# Mutating a nanobody against a Piscirickettsia FliL family protein

The target was a flagellar basal body-associated FliL family protein from Piscirickettsia, possibly a single domain of it.

Target sequence: MKKVELKESLGYLEFDPPFTLRFLDASGRYQLLRLDFALAFQPKADYPKLLSKMPEMRHEVLSAIHNFTSNELATTSGRQKLKGELLAKMRKITKPVLKGQGQIKFVLITFMVMQ

Starting nanobody, numbered sequentially: QVQLVESGGGLVQAGGSLRLSCAASGSISNILLMGWYRQAPGKQRELVAAIDRYDTTSYADSVKGRFTISRDNAKNTVYLQMNSLKPGDTAVYYCNLLLSRSRRLYEYWGQGTQVTVSS

Predicted starting complex, target first:
Amino acid sequence: MKKVELKESLGYLEFDPPFTLRFLDASGRYQLLRLDFALAFQPKADYPKLLSKMPEMRHEVLSAIHNFTSNELATTSGRQKLKGELLAKMRKITKPVLKGQGQIKFVLITFMVMQ
Amino acid sequence: QVQLVESGGGLVQAGGSLRLSCAASGSISNILLMGWYRQAPGKQRELVAAIDRYDTTSYADSVKGRFTISRDNAKNTVYLQMNSLKPGDTAVYYCNLLLSRSRRLYEYWGQGTQVTVSS
């Protein structure tokens, strides 16, 4: 749905496929965590520039998630910390292609499940 | 079809407080994010605050520590508590809703509510 106000709205870049981690707990059972992310950014025209950095961004997202436990991510504070670390990393990766004109505004968790 | 009803704007002196509310109704299953944006004359619309379905929040640097976003899931309502208001906070504030439908992202905007902070 495109209108004049949409020129000023955020773009959303979804990470596909989602991120899946498996951990062994103390009892030897696997813990499965699935996280779906999107980046909110502006202006929307920067979508191709951000997409060009997807491999590097995916690597850094995986690295960051591995620093958290499932127990931490089950809490609001843990999720907030992860989002903050990801935002900083994504901004650093994309700054050269955005050239000071565009910006990643926040990281959005679109889906999360822990089993 | 989605309706967003905003309220709580107005005129306030610098240092004062306002609380904005936005209630969502209609075809609103699977809300991913609710938030507030603002646009001052001659400026681009900017994110002020957003809260996702997992209760994590995002704030513009200019409002951190002064503004607090919260939501009431039962009412599909998002609130923005604005404290220590400054003249630079003067803008039209827009409620925003992002939802997922059939694996597509849909974005909806309210009509906006004016906030004016006088010195």
């Amino acid at each position: 749905m495109k209108k004049v106000e949409l020129k000023e709205s955020l773009g959303y870049l979804e990470f596909d496929p989602p991120f899946t981690l498996r951990f062994l707990d103390a009892s030897g059972r696997y813990q499965l965590l699935r996280l779906d992310f999107a980046l909110a950014f502006q202006p929307k025209a920067d979508y191709p520039k951000l997409l060009s950095k997807m491999p590097e961004m995916r690597h850094e997202v995986l690295s960051a998630i591995h620093n958290f436990t499932s127990n931490e991510l089950a809490t609001t504070s843990g999720r907030q910390k992860l989002k903050g670390e990801l935002l900083a990393k994504m901004r650093k990766i994309t700054k050269p292609v955005l050239k000071g004109q565009g910006q990643i505004k926040f990281v959005l968790i679109t889906f999360m499940v822990m089993q | 079809q989605v309706q967003l009803v905003e309220s709580g704007g107005g005129l306030v002196q610098a240092g004062g407080s306002l609380r904005l509310s936005c209630a969502a109704s209609g075809s609103i299953s699977n809300i991913l994010l609710m938030g507030w944006y603002r646009q001052a004359p001659g400026k681009q619309r900017e994110l002020v605050a957003a809260i996702d379905r997992y209760d994590t929040t995002s704030y513009a640097d200019s409002v951190k520590g002064r503004f607090t976003i919260s939501r009431d899931n039962a009412k599909n309502t998002v609130y923005l508590q604005m404290n220590s208001l400054k003249p630079g906070d003067t803008a039209v504030y827009y409620c925003n809703l992002l939802l997922s439908r059939s694996r597509r992202l849909y974005e909806y905007w309210g009509q906006g509510t004016q906030v004016t902070v006088s010195s």

All structures and outcomes here were predicted by a model rather than measured, and real binding may differ.

## Trial 1: A50L/L98T/E107M

The triple mutant A50L/L98T/E107M roughly matched the starting design in silico and was not kept. Binder position 50 lay against target F106 as either alanine or leucine. In CDR3, L98T gave up packing on target Y12, while E107M traded a hydrogen bond to target S9 for a backbone bond with E8 and packing on L10 and F106. The pose shifted, and gains and losses may have cancelled out.

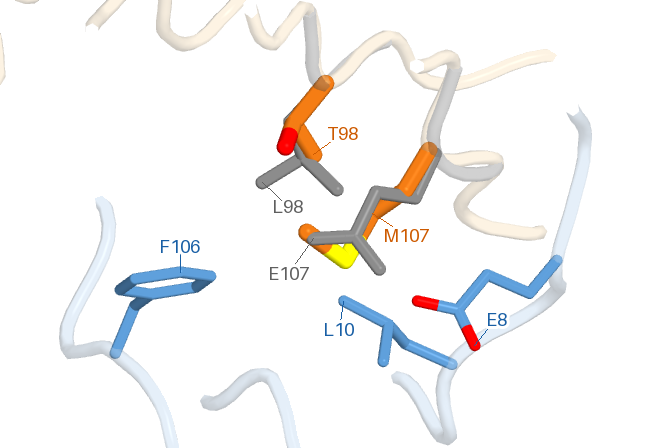
E107M and L98T near target E8, L10 and F106, with the old binder overlaid on the new pose, old side chains gray, new ones orange and target residues blue. Each close-up shows one of several predicted models, with close polar atoms joined by dashes; the text counts only contacts that most of the models share.

## Trial 2: I28T

I28T, in CDR1, outperformed the start in silico by a wide margin and became the best design so far. Neither side chain made a lasting target contact, but the nanobody settled differently. Binder N30 gained a hydrogen bond to the backbone of target T110, and framework Y37 went from packing on target L10 to bonding with its backbone and resting on S9. Binder L33 and L47 left target L108 and F106, respectively. The benefit was presumably indirect, perhaps through the shape of CDR1.

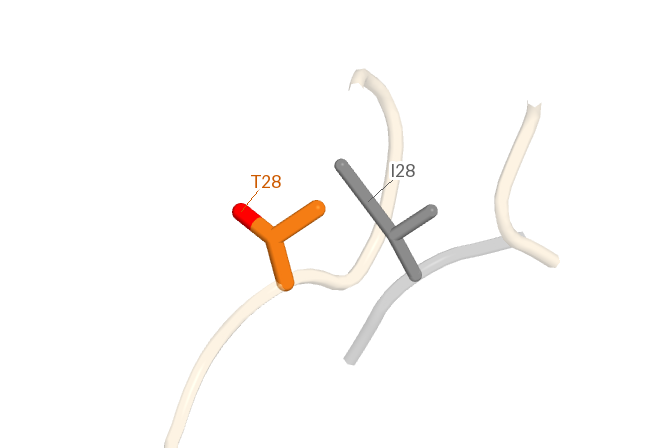
I28T, with no target residue near enough to be shown.

## Trial 3: Y54F/R103K/L105I

Adding Y54F/R103K/L105I gave a design that greatly underperformed the I28T design in silico. Binder Y54, in CDR2, had lain along target helix residues T76, R79, Q80 and K83, hydrogen-bonding to R79. Phenylalanine, lacking the hydroxyl, sat against target R79, I109, F111 and M112 in a shifted pose. R103K lost salt bridges to target D16 and D36, whereas L105I kept its packing partners. Either polar loss could have mattered, but they were not tested separately.

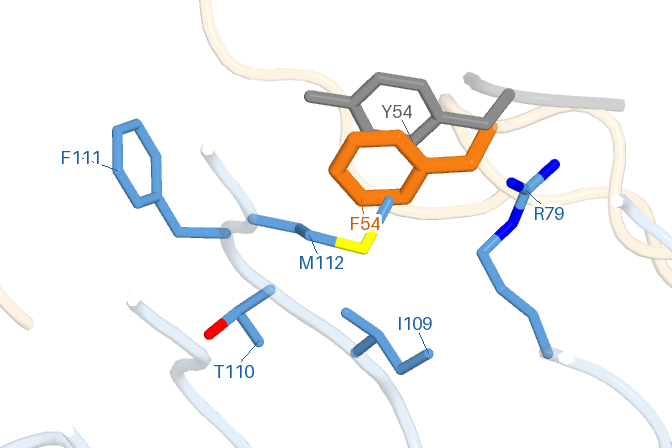
Y54F with target R79, I109, T110, F111 and M112, the old binder overlaid on the new pose.

## Trial 4: T57D

T57D underperformed the best design so far in silico, and by a lot. The CDR2 threonine had only grazed target F106, and the aspartate formed a hydrogen bond to target Q80. However, the pose moved, and binder N30 and Y37 lost their bonds to the target backbone. One new local bond apparently did not make up for that rearrangement.

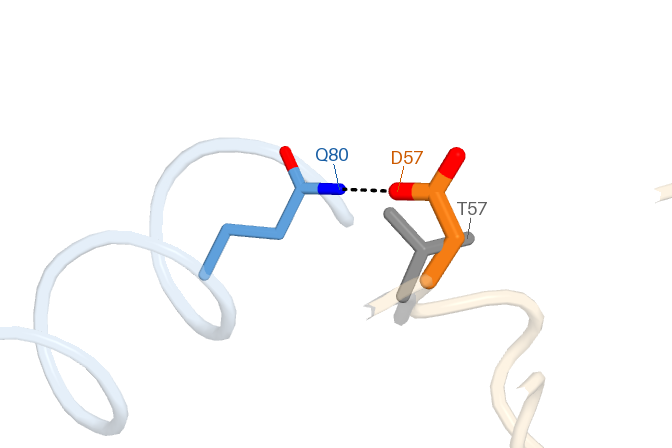
T57D beside target Q80, the old binder overlaid on the new pose.

## Trial 5: E107F

With E107F, the nanobody underperformed heavily in silico. The CDR3 glutamate had hardly reached target Y12, while phenylalanine packed against it. Pairing two aromatic rings often looks attractive, and the contacts did not explain this result.

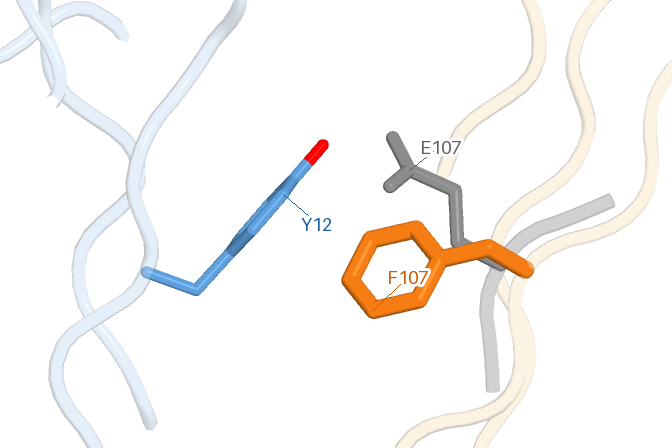
E107F next to target Y12.

## Trial 6: L105V

L105V fell far short, underperforming the best design so far in silico. Binder L105 had packed on target Y12 and E14, and with valine the model could not place the nanobody reliably. Valine is shorter and branches nearer the backbone, so it may have failed to reach this strand or altered the CDR3 loop.

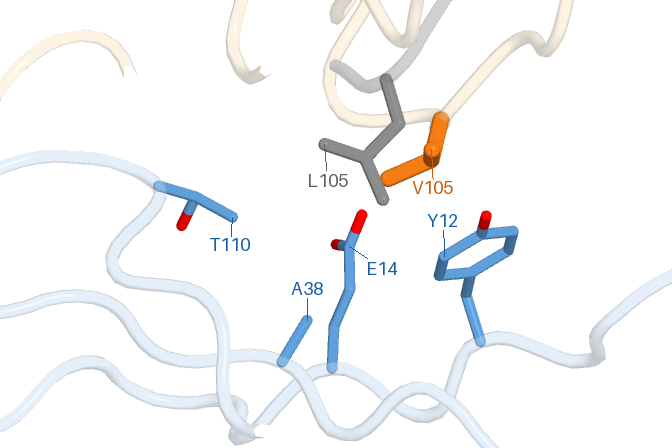
L105V with target Y12, E14, A38 and T110.

## Trial 7: D52Q/S58F

The CDR2 pair D52Q/S58F strongly underperformed in silico. Binder D52 had formed a salt bridge with target K83. Neutral glutamine made a hydrogen bond there instead and also reached target V107 and L108, while S58F added packing on target K105. The pose shifted, and binder Y54 lost its hydrogen bond to target R79. The missing charge, the added bulk or both could have been responsible.

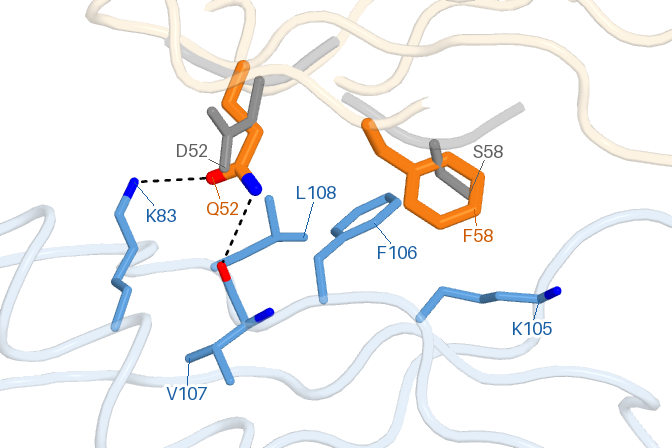
D52Q and S58F with target K83, K105, F106, V107 and L108.

## Trial 8: S100I/L105R

In silico, S100I/L105R underperformed the best design so far by a large margin. Binder S100 had brushed target T110, and isoleucine found no stable partner. Binder R105 still packed on target Y12 and added a salt bridge with E14. Despite that charge pair, the pose changed and the backbone-directed bonds from binder N30 and Y37 disappeared, as in trial 4.

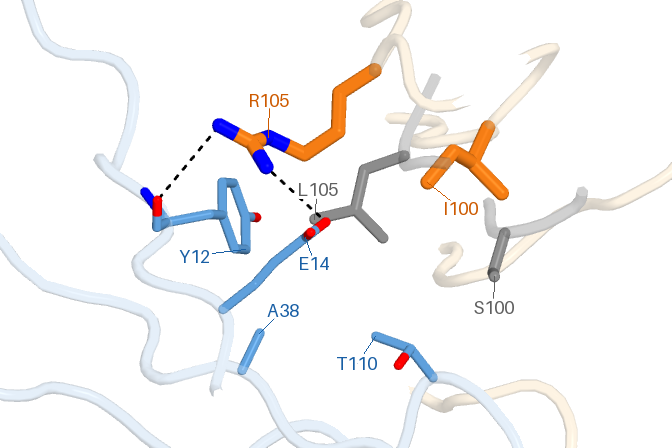
L105R and S100I with target Y12, E14, A38 and T110.

## Trial 9: T57V/S58Y

T57V/S58Y underperformed in silico, though less severely. The backbone of binder V57 hydrogen-bonded to target Q80, and Y58 packed on target F106 as serine had. Several contacts of the starting pose returned, while those gained by binder N30 and Y37 vanished. The pair may thus have undone part of the repositioning brought by I28T.

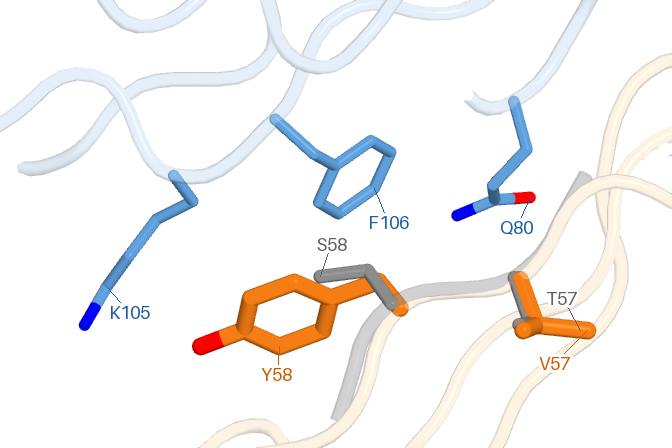
S58Y and T57V with target Q80, K105 and F106, the old binder overlaid on the new pose.

## Trial 10: L32V/Y54Q/T57L

L32V/Y54Q/T57L came out about level in silico, so the I28T design stayed in place. Binder V32 still packed on target T110, and L57 only skimmed target F106. Binder Q54 remained on the helix, losing target T76 and the hydrogen bond to R79 but bonding to K83. Binder S100 and L105 also gained contacts with target T110, which may have offset any cost of removing the ring.

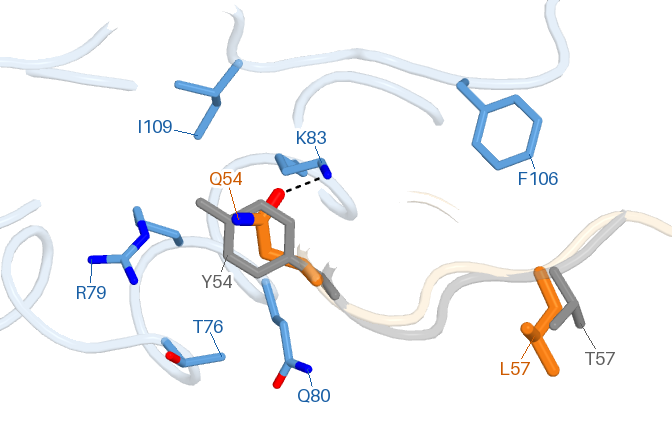
Y54Q and T57L with target T76, R79, Q80, K83, F106 and I109.

## Trial 11: L32Y

The single mutation L32Y sharply underperformed in silico. Tyrosine packed on target T110 as leucine had, but the nanobody moved, and its N30 and Y37 again lost their bonds to the target backbone. Since valine had been tolerated alongside other mutations, this CDR1 site probably suited a modest aliphatic side chain better than a large ring.

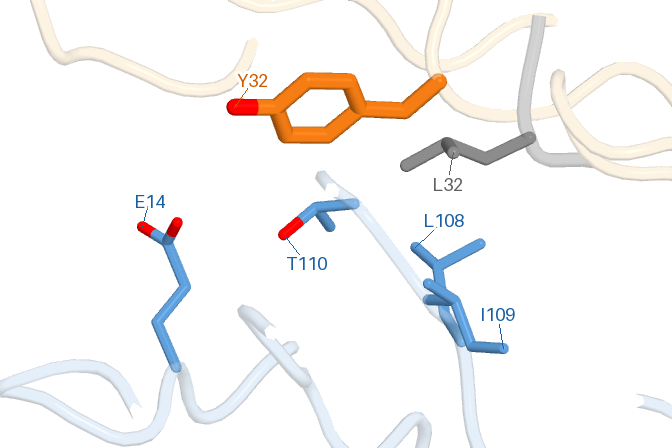
L32Y with target E14, L108, I109 and T110.

## Trial 12: T56N/S102G

T56N/S102G outperformed the best design so far in silico, and both mutations were carried forward with I28T. Binder N56 kept the packing on target F106 and added a hydrogen bond to Q80, although the backbone of binder Y54 lost its own bond to that residue. Binder position 102 had no lasting contact before or after, yet nearby S100 and L105 both engaged target T110. The new amide, a glycine-assisted adjustment of CDR3 or both may have helped.

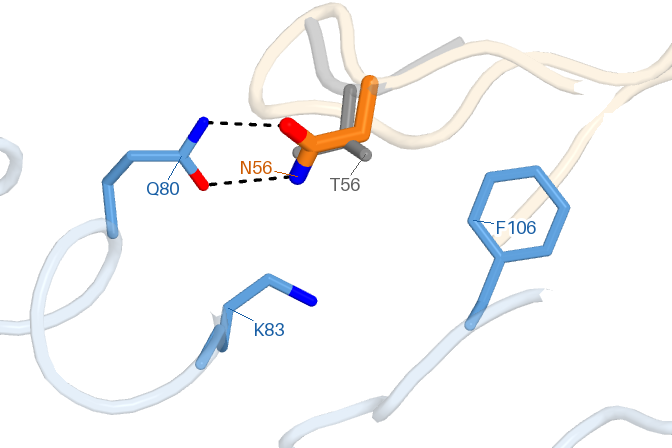
T56N with target Q80, K83 and F106.

## Trial 13: L33P/L105V

Against this updated design, L33P/L105V underperformed drastically in silico. Binder L33 had rested on target F106, and L105 on target Y12, E14 and T110, but the mutant had no dependable predicted pose. Proline may have distorted CDR1, although L105V alone had caused a similar failure in trial 6, so the effect of L33P remained unknown.

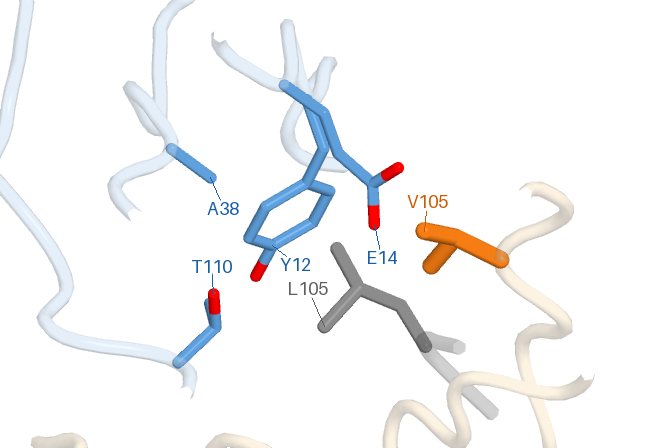
L105V near target Y12, E14, A38 and T110.

## Trial 14: R53D/S58A/S100R

R53D/S58A/S100R outperformed the trial 12 design in silico and became the best design so far. Binder R100 kept serine's hydrogen bond to the backbone of target T110, packed on T110 and F111, and formed a salt bridge with D36, despite lying near positively charged target R34. Meanwhile, binder R103 lost its bridge to target D36, and binder N30 its bond to target T110.

In CDR2, R53D brought a negative charge just within reach of target K83, and S58A preserved packing on target K105 and F106. The arginine changed the contacts most visibly, but no variant isolated its contribution.

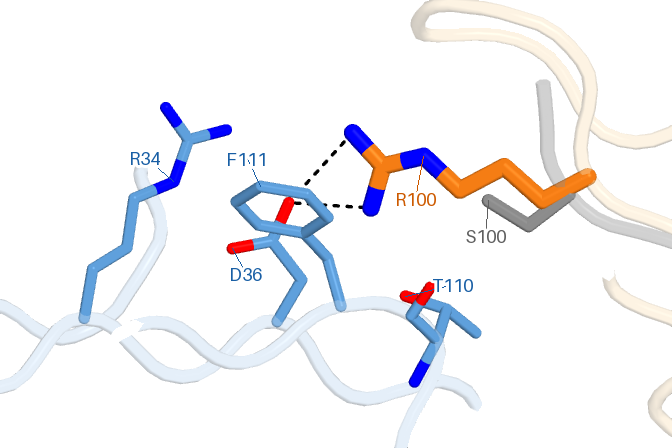
S100R with target R34, D36, T110 and F111.

## Trial 15: Y54Q/L98I/R100K

The combination Y54Q/L98I/R100K underperformed in silico and was set aside. Binder Q54 retained only packing on target Q80 and K83, without the hydrogen bonds it had made in trial 10. L98I preserved contact with target Y12. Binder K100 formed salt bridges with target E14 and D36 but no longer packed on F111. Reduced packing at the two sites may have outweighed the extra charge pairing.

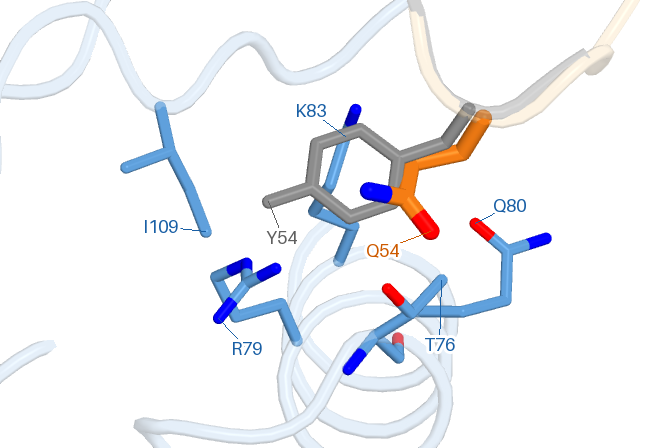
Y54Q with target T76, R79, Q80, K83 and I109.

## Trial 16: A58Q

A58Q performed on a par with the best design so far in silico and was not adopted. Glutamine kept alanine's packing on target K105 and F106 and added a hydrogen bond to the K105 backbone. That bond may only have repaid the cost of ordering and desolvating a longer polar side chain.

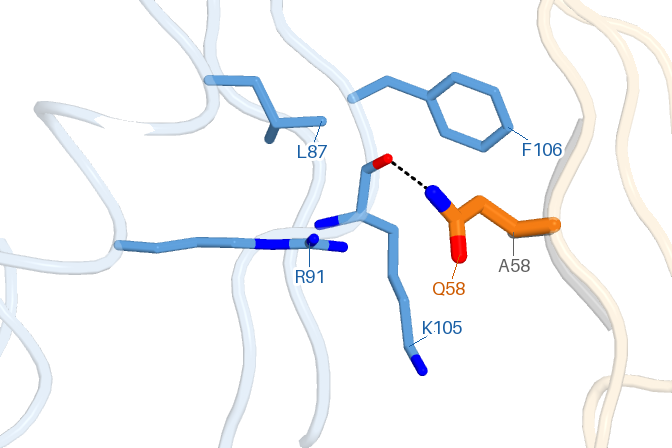
A58Q with target L87, R91, K105 and F106.

## The final design and what the target favored

The best design overall came from trial 14 and carried I28T/R53D/T56N/S58A/S100R/S102G. It far outperformed the start in silico, and its interface was predicted with confidence.

Final sequence: QVQLVESGGGLVQAGGSLRLSCAASGSTSNILLMGWYRQAPGKQRELVAAIDDYDNTAYADSVKGRFTISRDNAKNTVYLQMNSLKPGDTAVYYCNLLLRRGRRLYEYWGQGTQVTVSS

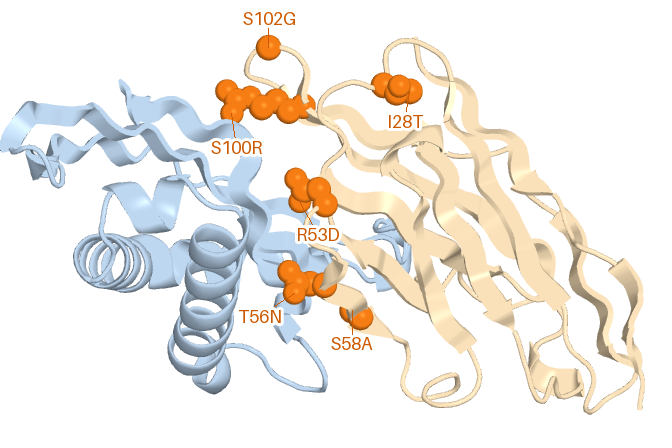
The final complex, with the target pale blue, the binder pale orange and side chains that differ from the start as orange spheres.

Along the target helix, the predictions favored CDR2 residues that combined packing with polar bonds: an acidic D52 opposite target K83, Y54 spanning target T76 to K83, and the N56 amide bonded to target Q80. Around target F106, they favored binder L33 and compact residues at 50 and 58, although glutamine was tolerated at 58.

On the target strands, the preferred design placed aliphatic side chains at binder positions 32, 98 and 105, against target T110, Y12 and E14, with binder R100 reaching both target D36 and F111. Framework aromatics Y37 and W109 held the target loop around S9. Threonine at binder position 28 was strongly favored despite making no lasting contact.

The predictions argued against L32Y, T57D, L105V and E107F, each costly alone, and less directly against neutralizing binder D52 or placing an aromatic ring at 58. Above all, they favored preserving the pose in which binder Y37 bonded to the backbone of target L10, since every variant seen to lose that bond underperformed, even with a new hydrogen bond or salt bridge elsewhere.